# Fitting a helical minibinder to a cyclophilin-like domain

A leucine sits on a strand of this target, next to a lysine, offering a hydrophobic foothold among charged residues. The target is a cyclophilin-like domain-containing protein from Lactobacillaceae, possibly just one domain of it, and the binder has 91 residues. All structures and binding effects described here are predicted by computer rather than measured in a laboratory.

Target sequence: MKKISIEVQGKLYLAELEESKVSNEIQEQLPLNLKLNRSGSNEYYNSLPKSIKATANGTSHVQPGYIYYFAGSNAFSLNFADLNISPYSVIEIGRIVDSSLIEVLINGPETIDIKITLL

Starting binder: SEEEELETAKKGFISLVESQLEEAKRAGLADENLIKVYEELIKDIEKAKSFEDLEKALEKAAKKVKTSEKAKAKFLEFIGNLLKAIAFLKQ

Predicted structure:
Amino acid sequence: MKKISIEVQGKLYLAELEESKVSNEIQEQLPLNLKLNRSGSNEYYNSLPKSIKATANGTSHVQPGYIYYFAGSNAFSLNFADLNISPYSVIEIGRIVDSSLIEVLINGPETIDIKITLL
Amino acid sequence: SEEEELETAKKGFISLVESQLEEAKRAGLADENLIKVYEELIKDIEKAKSFEDLEKALEKAAKKVKTSEKAKAKFLEFIGNLLKAIAFLKQ
């Protein structure tokens, strides 16, 4: 696992990214400033600035505190709720370590600005 | 390797410190004294040869800061976040 920080609303939260081909291509784009959109009751997401060439098997069962990549829209996603998204699937690329970020996301606004930094 | 981990952390910390300084400037909270503290912190991070050196750089910056109460509180919170990140990196 590669250690990262996610800055939200002026506070740093610790997280980890996997050492997989998909995750490694995302890590090559760090540091990133992203404006994420809230989707329903489970995630904040937006497209990465560069496409990912690697592929991996995904899951349709997203879980709170996990970080996903959706190939269909080249999207980085912070997930904060349990949801079945079938027939769509997403690739697990990491997890939130500071669980207090999950509460921030649950209670957060329609959009958030984040900064992702490799540590 | 330990050298690679430290170098990655130094680059990450510099990026975070530069971003925080820019936010302070945009918020009108960055007087000359605070800017000098940030600049010295960046130099000390660049010179660091261990995670212990990074901790010392952060603690030194926290001791040196002299600015408005609001700007000082935000700066010390940021320093605390970076010290927490070092503890995380040592695991």
């Amino acid at each position: 696992m590669k250690k990262i920080s996610i800055e939200v609303q002026g506070k740093l939260y610790l997280a980890e990214l996997e050492e997989s081909k998909v995750s490694n291509e995302i890590q090559e784009q760090l540091p990133l400033n992203l404006k994420l959109n809230r989707s329903g009751s489970n995630e904040y997401y937006n497209s990465l600035p560069k496409s990912i060439k690697a592929t991996a098997n995904g899951t349709s069962h997203v879980q709170p505190g996990y970080i996903y990549y959706f190939a269909g829209s080249n999207a980085f996603s912070l997930n904060f709720a349990d949801l079945n998204i079938s027939p769509y699937s997403v690739i697990e690329i990491g997890r939130i370590v500071d669980s207090s970020l999950i509460e921030v996301l649950i209670n957060g606004p329609e959009t958030i600005d984040i900064k992702i930094t490799l540590l | 390797s330990e050298e690679e981990e430290l170098e990655t952390a130094k680059k990450g910390f510099i990026s975070l410190v530069e971003s925080q300084l820019e936010e302070a400037k945009r918020a009108g909270l960055a007087d000359e004294n605070l800017i000098k503290v940030y600049e010295e912190l960046i130099k000390d991070i660049e010179k660091a040869k261990s995670f212990e050196d990074l901790e010392k750089a952060l603690e030194k910056a926290a001791k040196k800061v002299k600015t408005s109460e609001k700007a000082k509180a935000k700066f010390l919170e940021f320093i605390g976040n970076l010290l927490k990140a070092i503890a995380f990196l040592k695991q």

That leucine is the target's L12. It lies between binder L16, on helix 1, and binder N81, on helix 4. Helix 1 also reaches the target's K115, T117, L118 and L119, while helix 4 extends to its K3, L14, E16, V97 and D98. Each round mutates the working design, the best binder so far, and is compared with it.

## Round 1: E23R and F88T

The E23R/F88T variant is predicted to bind far worse. On helix 1, R23 turns a like-charge encounter with target E7 into a salt bridge. On helix 4, however, F88 packs against target K3, L14, E16 and V97 and makes a backbone hydrogen bond to K3, whereas T88 keeps only L14. Binder K84 loses L14 too. The lost packing probably outweighs the improved charge pairing.

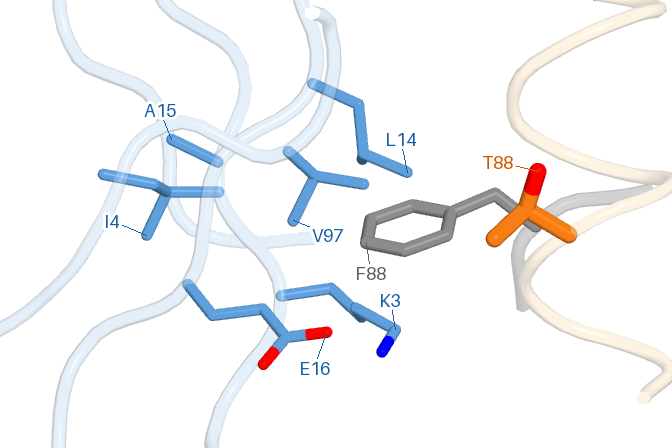
F88T near target K3, L14, E16 and V97, with the old side chain gray, the new one orange and target residues blue. Throughout, dashed lines are the polar contacts of just the one model drawn; the discussion ignores those that don't recur across predictions.

## Round 2: L82F

With L82F, modelled target engagement is reduced. The helix 4 leucine only grazes target L12, and phenylalanine packs against it. That extra contact does not explain the setback.

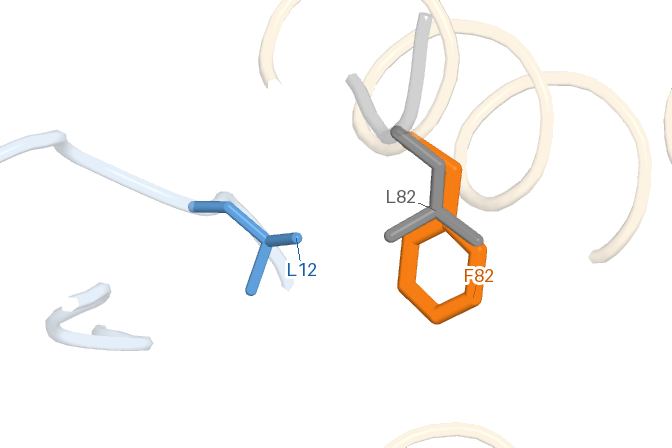
L82F beside target L12.

## Round 3: S19R and A85S

For S19R with A85S, the computed call is strongly unfavorable. Binder S19 rests against target K115, and A85 lightly brushes target L14 and L119, but the variant has no reliable placement. Arginine may repel K115, or serine may be too polar beside the leucines.

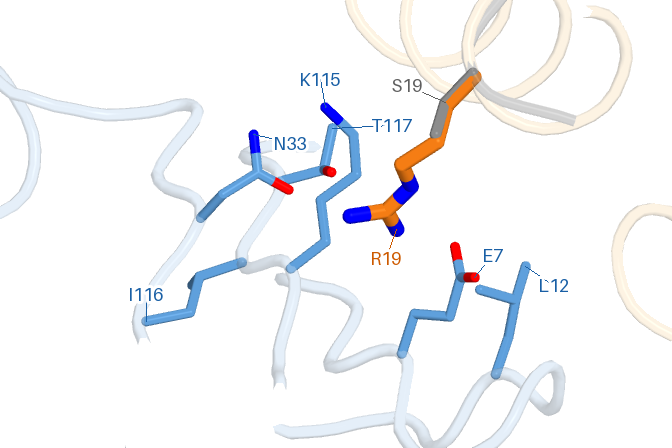
S19R laid onto the earlier design's pose, near target E7, L12, K115 and T117.

## Round 4: N81K

The N81K variant is expected to bind far worse. Lysine keeps the packing on target L12 and adds a hydrogen bond to its backbone and a salt bridge with target D98. Binder E77 pairs with target K11, while binder L16 loses target K115. These mostly richer contacts leave the drop unexplained, although a positive charge at 81 might sit poorly near K11.

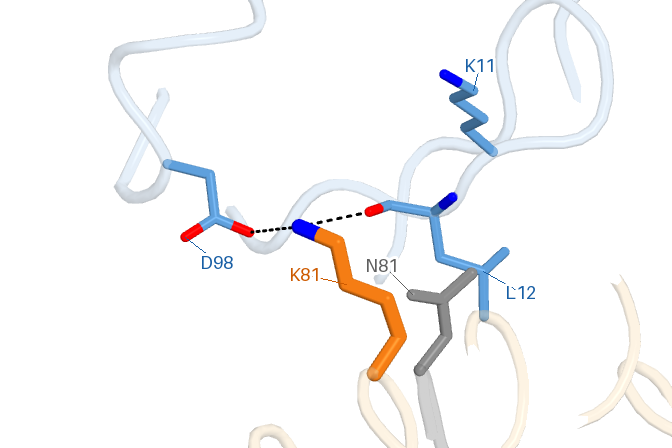
N81K with target K11, L12 and D98.

## Round 5: S19V and F88Y

S19V with F88Y sharply reduces predicted engagement. The original residues lie against target K115 and the patch around target L14, respectively, and the variant finds no dependable pose. Valine removes a hydroxyl and tyrosine adds one, but their effects cannot be separated.

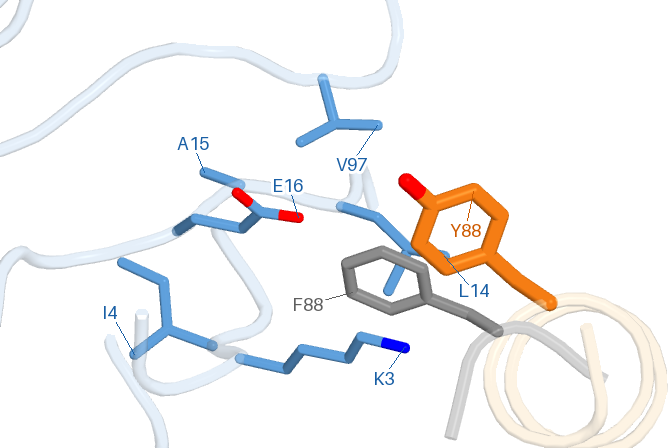
F88Y with target K3, L14, E16 and V97.

## Round 6: E23N and F88V

The prediction for E23N with F88V is strongly unfavorable. N23 removes the negative charge near target E7 and hardly contacts it. V88 keeps only target L14, which binder K84 again loses. Valine is hydrophobic, but probably too short to cover the same surface as the ring.

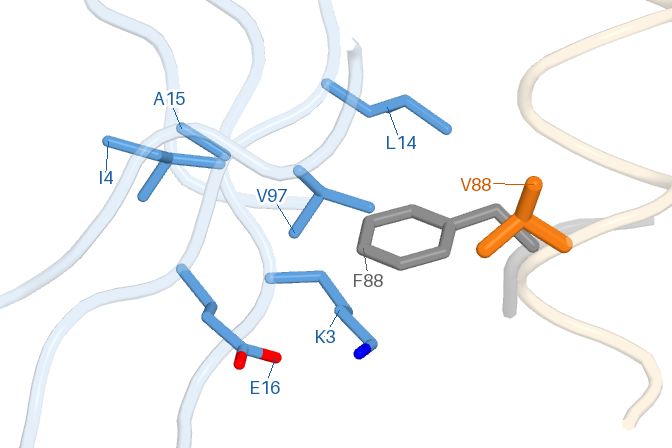
F88V with target K3, L14, E16 and V97.

## Round 7: S15T and A85T

The S15T/A85T variant is predicted to bind worse. Binder position 15 trades its hydrogen bond to target K115 for packing on P31 and T117. Position 85 stays marginal, brushing target L12 and L119 instead of L14 and L119.

Binder S19 and E23 gain polar contacts with K115, and N81 hydrogen-bonds to the backbone of target G10. Yet binder L16, K84 and F88 lose their packing on K115, L14 and K3, respectively. The branched threonines may shift the helices out of their better fit.

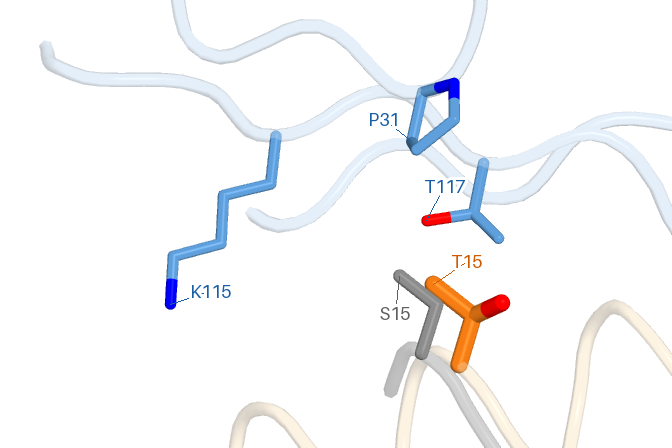
S15T with target P31, K115 and T117.

## Round 8: N81E

N81E improves modelled engagement and is carried into the working design. Glutamate still packs on target L12, and binder F78 now joins it there. Its longer, acidic side chain may suit a leucine flanked by target K11, although no salt bridge appears.

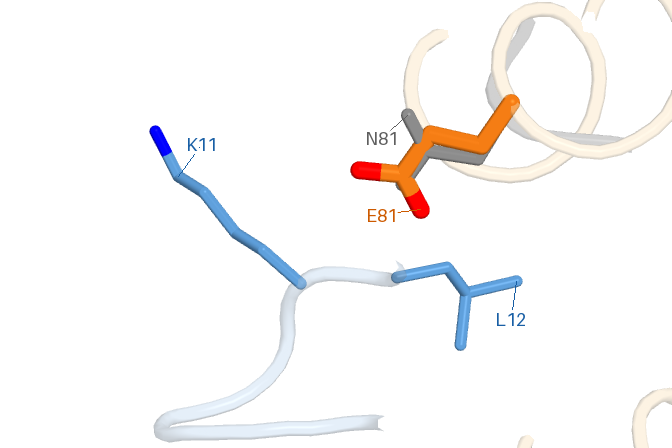
N81E beside target K11 and L12.

## Round 9: F88A

For F88A, the computed verdict is strongly unfavorable. Alanine just skims target K3 and L14, giving up the ring's packing on those two, E16 and V97. Binder K84 also loses target L14 and its salt bridge with D98. This single mutation isolates the ring's importance and suggests that it steadies neighboring contacts as well.

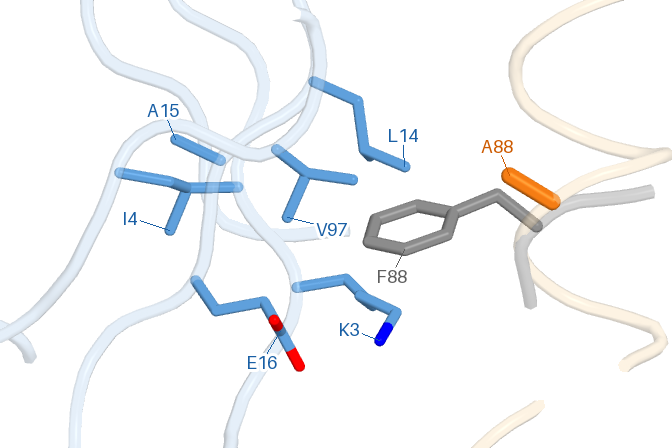
F88A with target K3, L14, E16 and V97.

## Round 10: L89I and K90Q

The L89I/K90Q variant is expected to bind better, and both mutations stay. At the end of helix 4, I89 keeps target L119 and exchanges packing on target K3 for a backbone hydrogen bond. Neither lysine nor glutamine at 90 contacts the target consistently. Removing a positive charge may help near K3, but neither mutation can take sole credit.

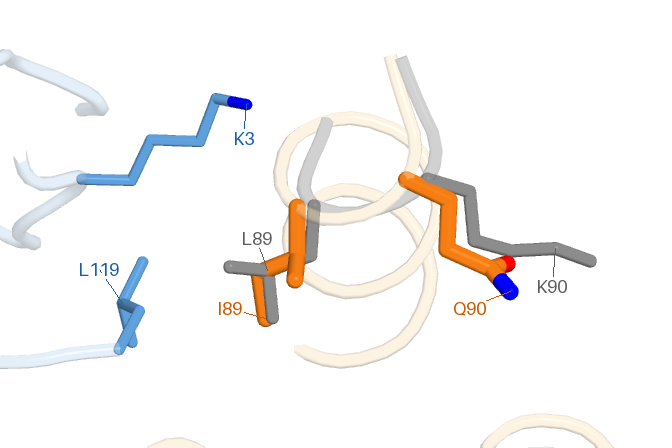
L89I and K90Q with target K3 and L119.

## Round 11: A9P and E81M

Predicted engagement falls with A9P and E81M. On helix 1, P9 packs on target L119, which alanine scarcely reaches. M81 keeps target L12 but loses the packing that E81 now has on target K11. Either that loss or proline's tendency to disrupt helices could be responsible.

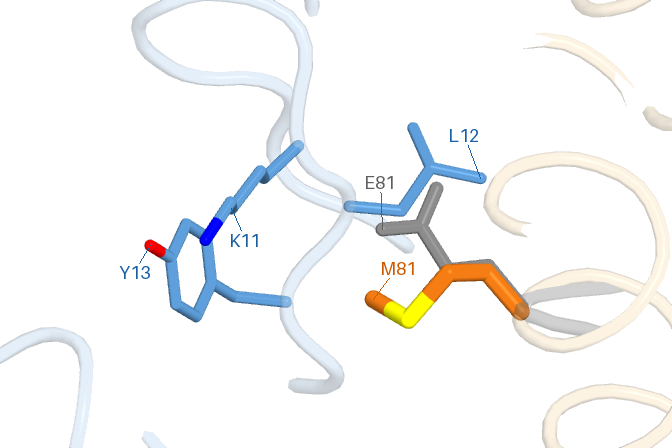
E81M with target K11, L12 and Y13.

## Round 12: L16F and E81D

The computed call on L16F with E81D is strongly unfavorable. F16 keeps target L12 and T117, gains S5 and L119, and loses K115. D81 packs on L12, hydrogen-bonds to its backbone and forms a salt bridge with target K11. Binder E77 also pairs with K11, and F88 reaches L119.

Meanwhile, binder F13, S19 and F78 lose L119, K115 and L12, respectively. The bulkier ring or the shorter acid may force a rearrangement that costs more than the new contacts repay.

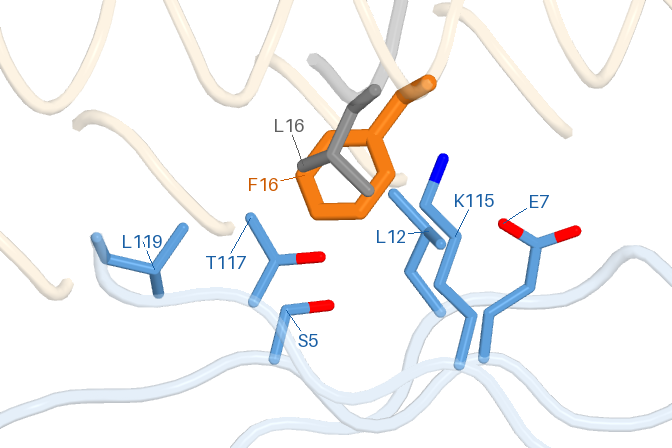
L16F among target S5, L12, K115, T117 and L119.

## Round 13: Q20R and E77K

The Q20R/E77K variant is predicted to bind better and becomes the working design. On helix 1, Q20 has no lasting target contact, whereas R20 forms a salt bridge with target E7 and a hydrogen bond to the backbone of G10. On helix 4, K77 packs on target K11, which E77 only grazes. Arginine's reach and multiple hydrogen-bond donors offer a plausible explanation, though K77 may contribute.

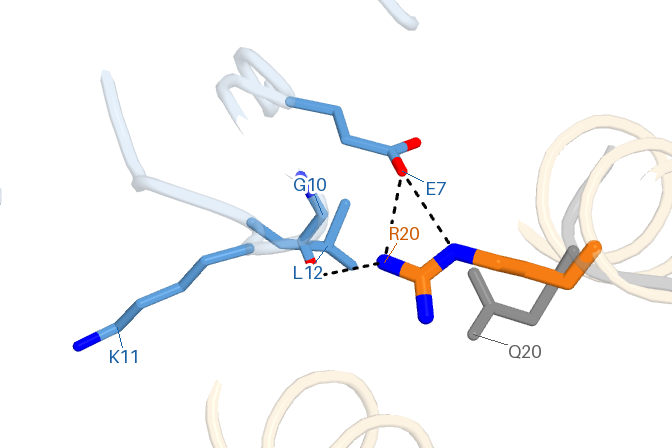
Q20R with target E7, G10, K11 and L12.

## Round 14: G12F and S15D

Modelled engagement drops steeply with G12F and S15D. Binder G12 skims target T117 and L118, and S15 hydrogen-bonds to target K115, but the variant cannot be placed with confidence. A ring may not fit where glycine lets helix 1 approach closely, although aspartate could also be at fault.

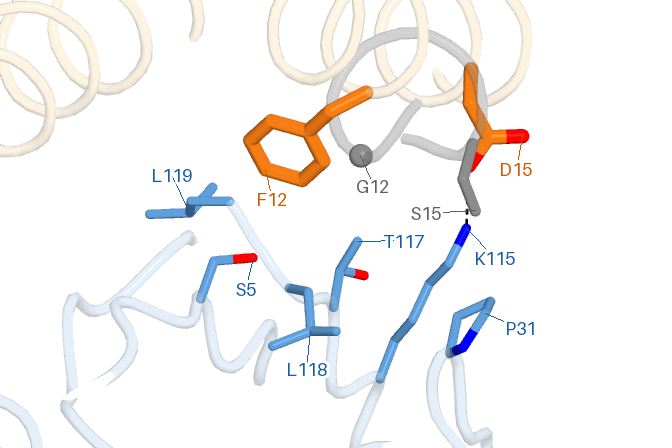
G12F and S15D with target P31, K115, T117, L118 and L119.

## Round 15: T8Y

For T8Y, the prediction is unfavorable. On helix 1, threonine packs on target L118 and L119. Tyrosine keeps L118 but swaps L119 for target K2, suggesting that a compact side chain fits this leucine pair better.

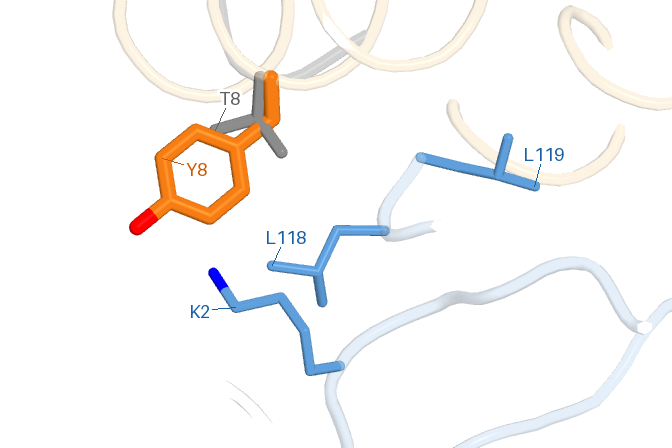
T8Y with target K2, L118 and L119.

## Round 16: F78W and F88R

The F78W/F88R variant is expected to bind far worse. W78 keeps target L12 and adds E7, while binder R20 loses its links to E7 and G10, perhaps crowded out. R88 gains a salt bridge with target D98 but gives up all of the ring's contacts, which by now include target A15. Binder K84 loses target L14. Both mutations may do harm.

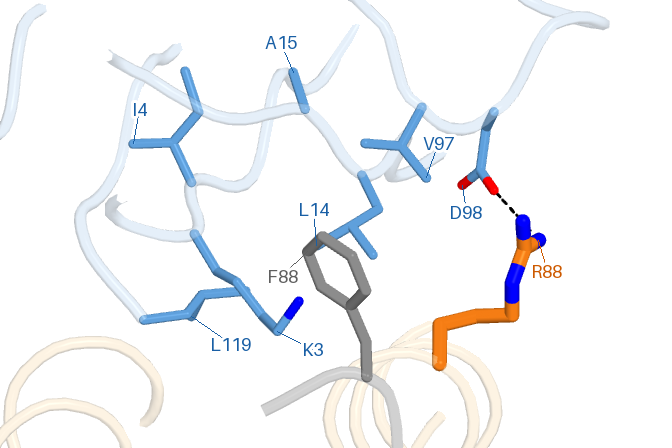
F88R with target K3, L14, A15, V97 and D98.

## Round 17: S15K and R20K

S15K with R20K greatly reduces predicted engagement. Binder K15 packs on target P31, abandoning the hydrogen bond to target K115. K20 keeps the salt bridge with target E7 but loses the G10 backbone. Binder S19 gains a hydrogen bond to K115, while L16 stops packing on it. Lysine may replace only part of arginine's role at 20, and may be repelled by K115 at 15.

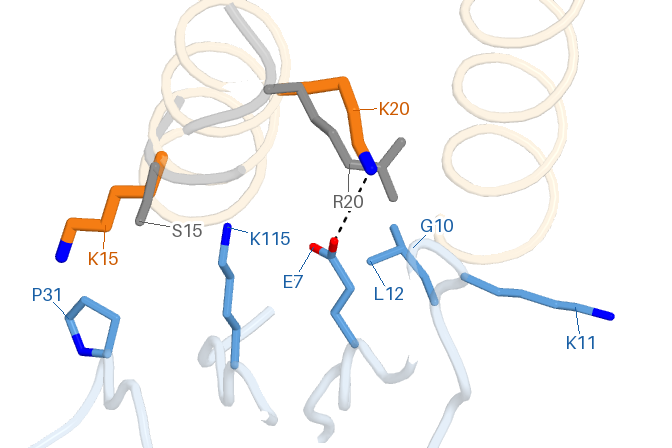
R20K and S15K with target E7, G10, P31 and K115.

## What this target wants

The best design comes from round 13. It carries Q20R, E77K, N81E, L89I and K90Q, has a confidently modelled interface, and is predicted to bind far better than the start.

Final binder: SEEEELETAKKGFISLVESRLEEAKRAGLADENLIKVYEELIKDIEKAKSFEDLEKALEKAAKKVKTSEKAKAKFLKFIGELLKAIAFIQQ

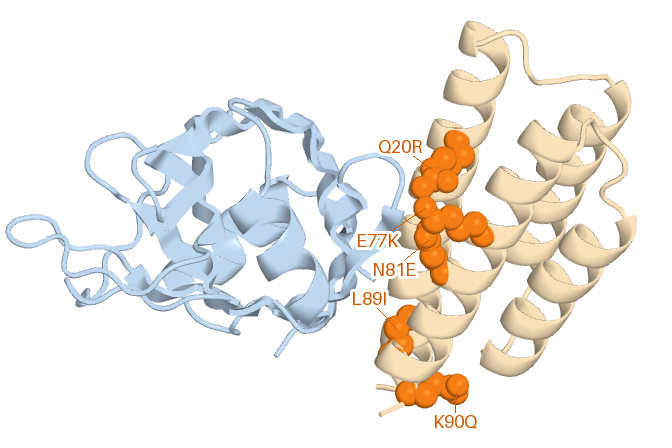
The final complex, with the target pale blue, the binder pale orange and side chains that differ from the start as orange spheres.

On helix 4, the predictions favor phenylalanine at 88, spread across target K3, L14, A15, E16 and V97, with binder K84 nearby on L14 and D98. Every variant replacing that ring fares far worse, although only alanine is tested alone. Glutamate at 81 is favored against target K11 and L12, supported by binder F78 and K77, and I89 covers target L119.

On helix 1, they favor compact T8 against the target's terminal leucines, F13 on L119, and leucine at 16 across target L12, K115 and T117. Serines at 15 and 19 meet K115, and arginine at 20 links target E7 and G10. Much of this evidence comes from paired mutations, so the individual preferences are tentative.

The predictions discourage lysine at 81, phenylalanine at 82, tyrosine at 8 and, less certainly, extra bulk at 12, 15, 16, 19 and 85. They also warn against trading established packing for a new salt bridge, since several variants gain one and are still expected to bind worse.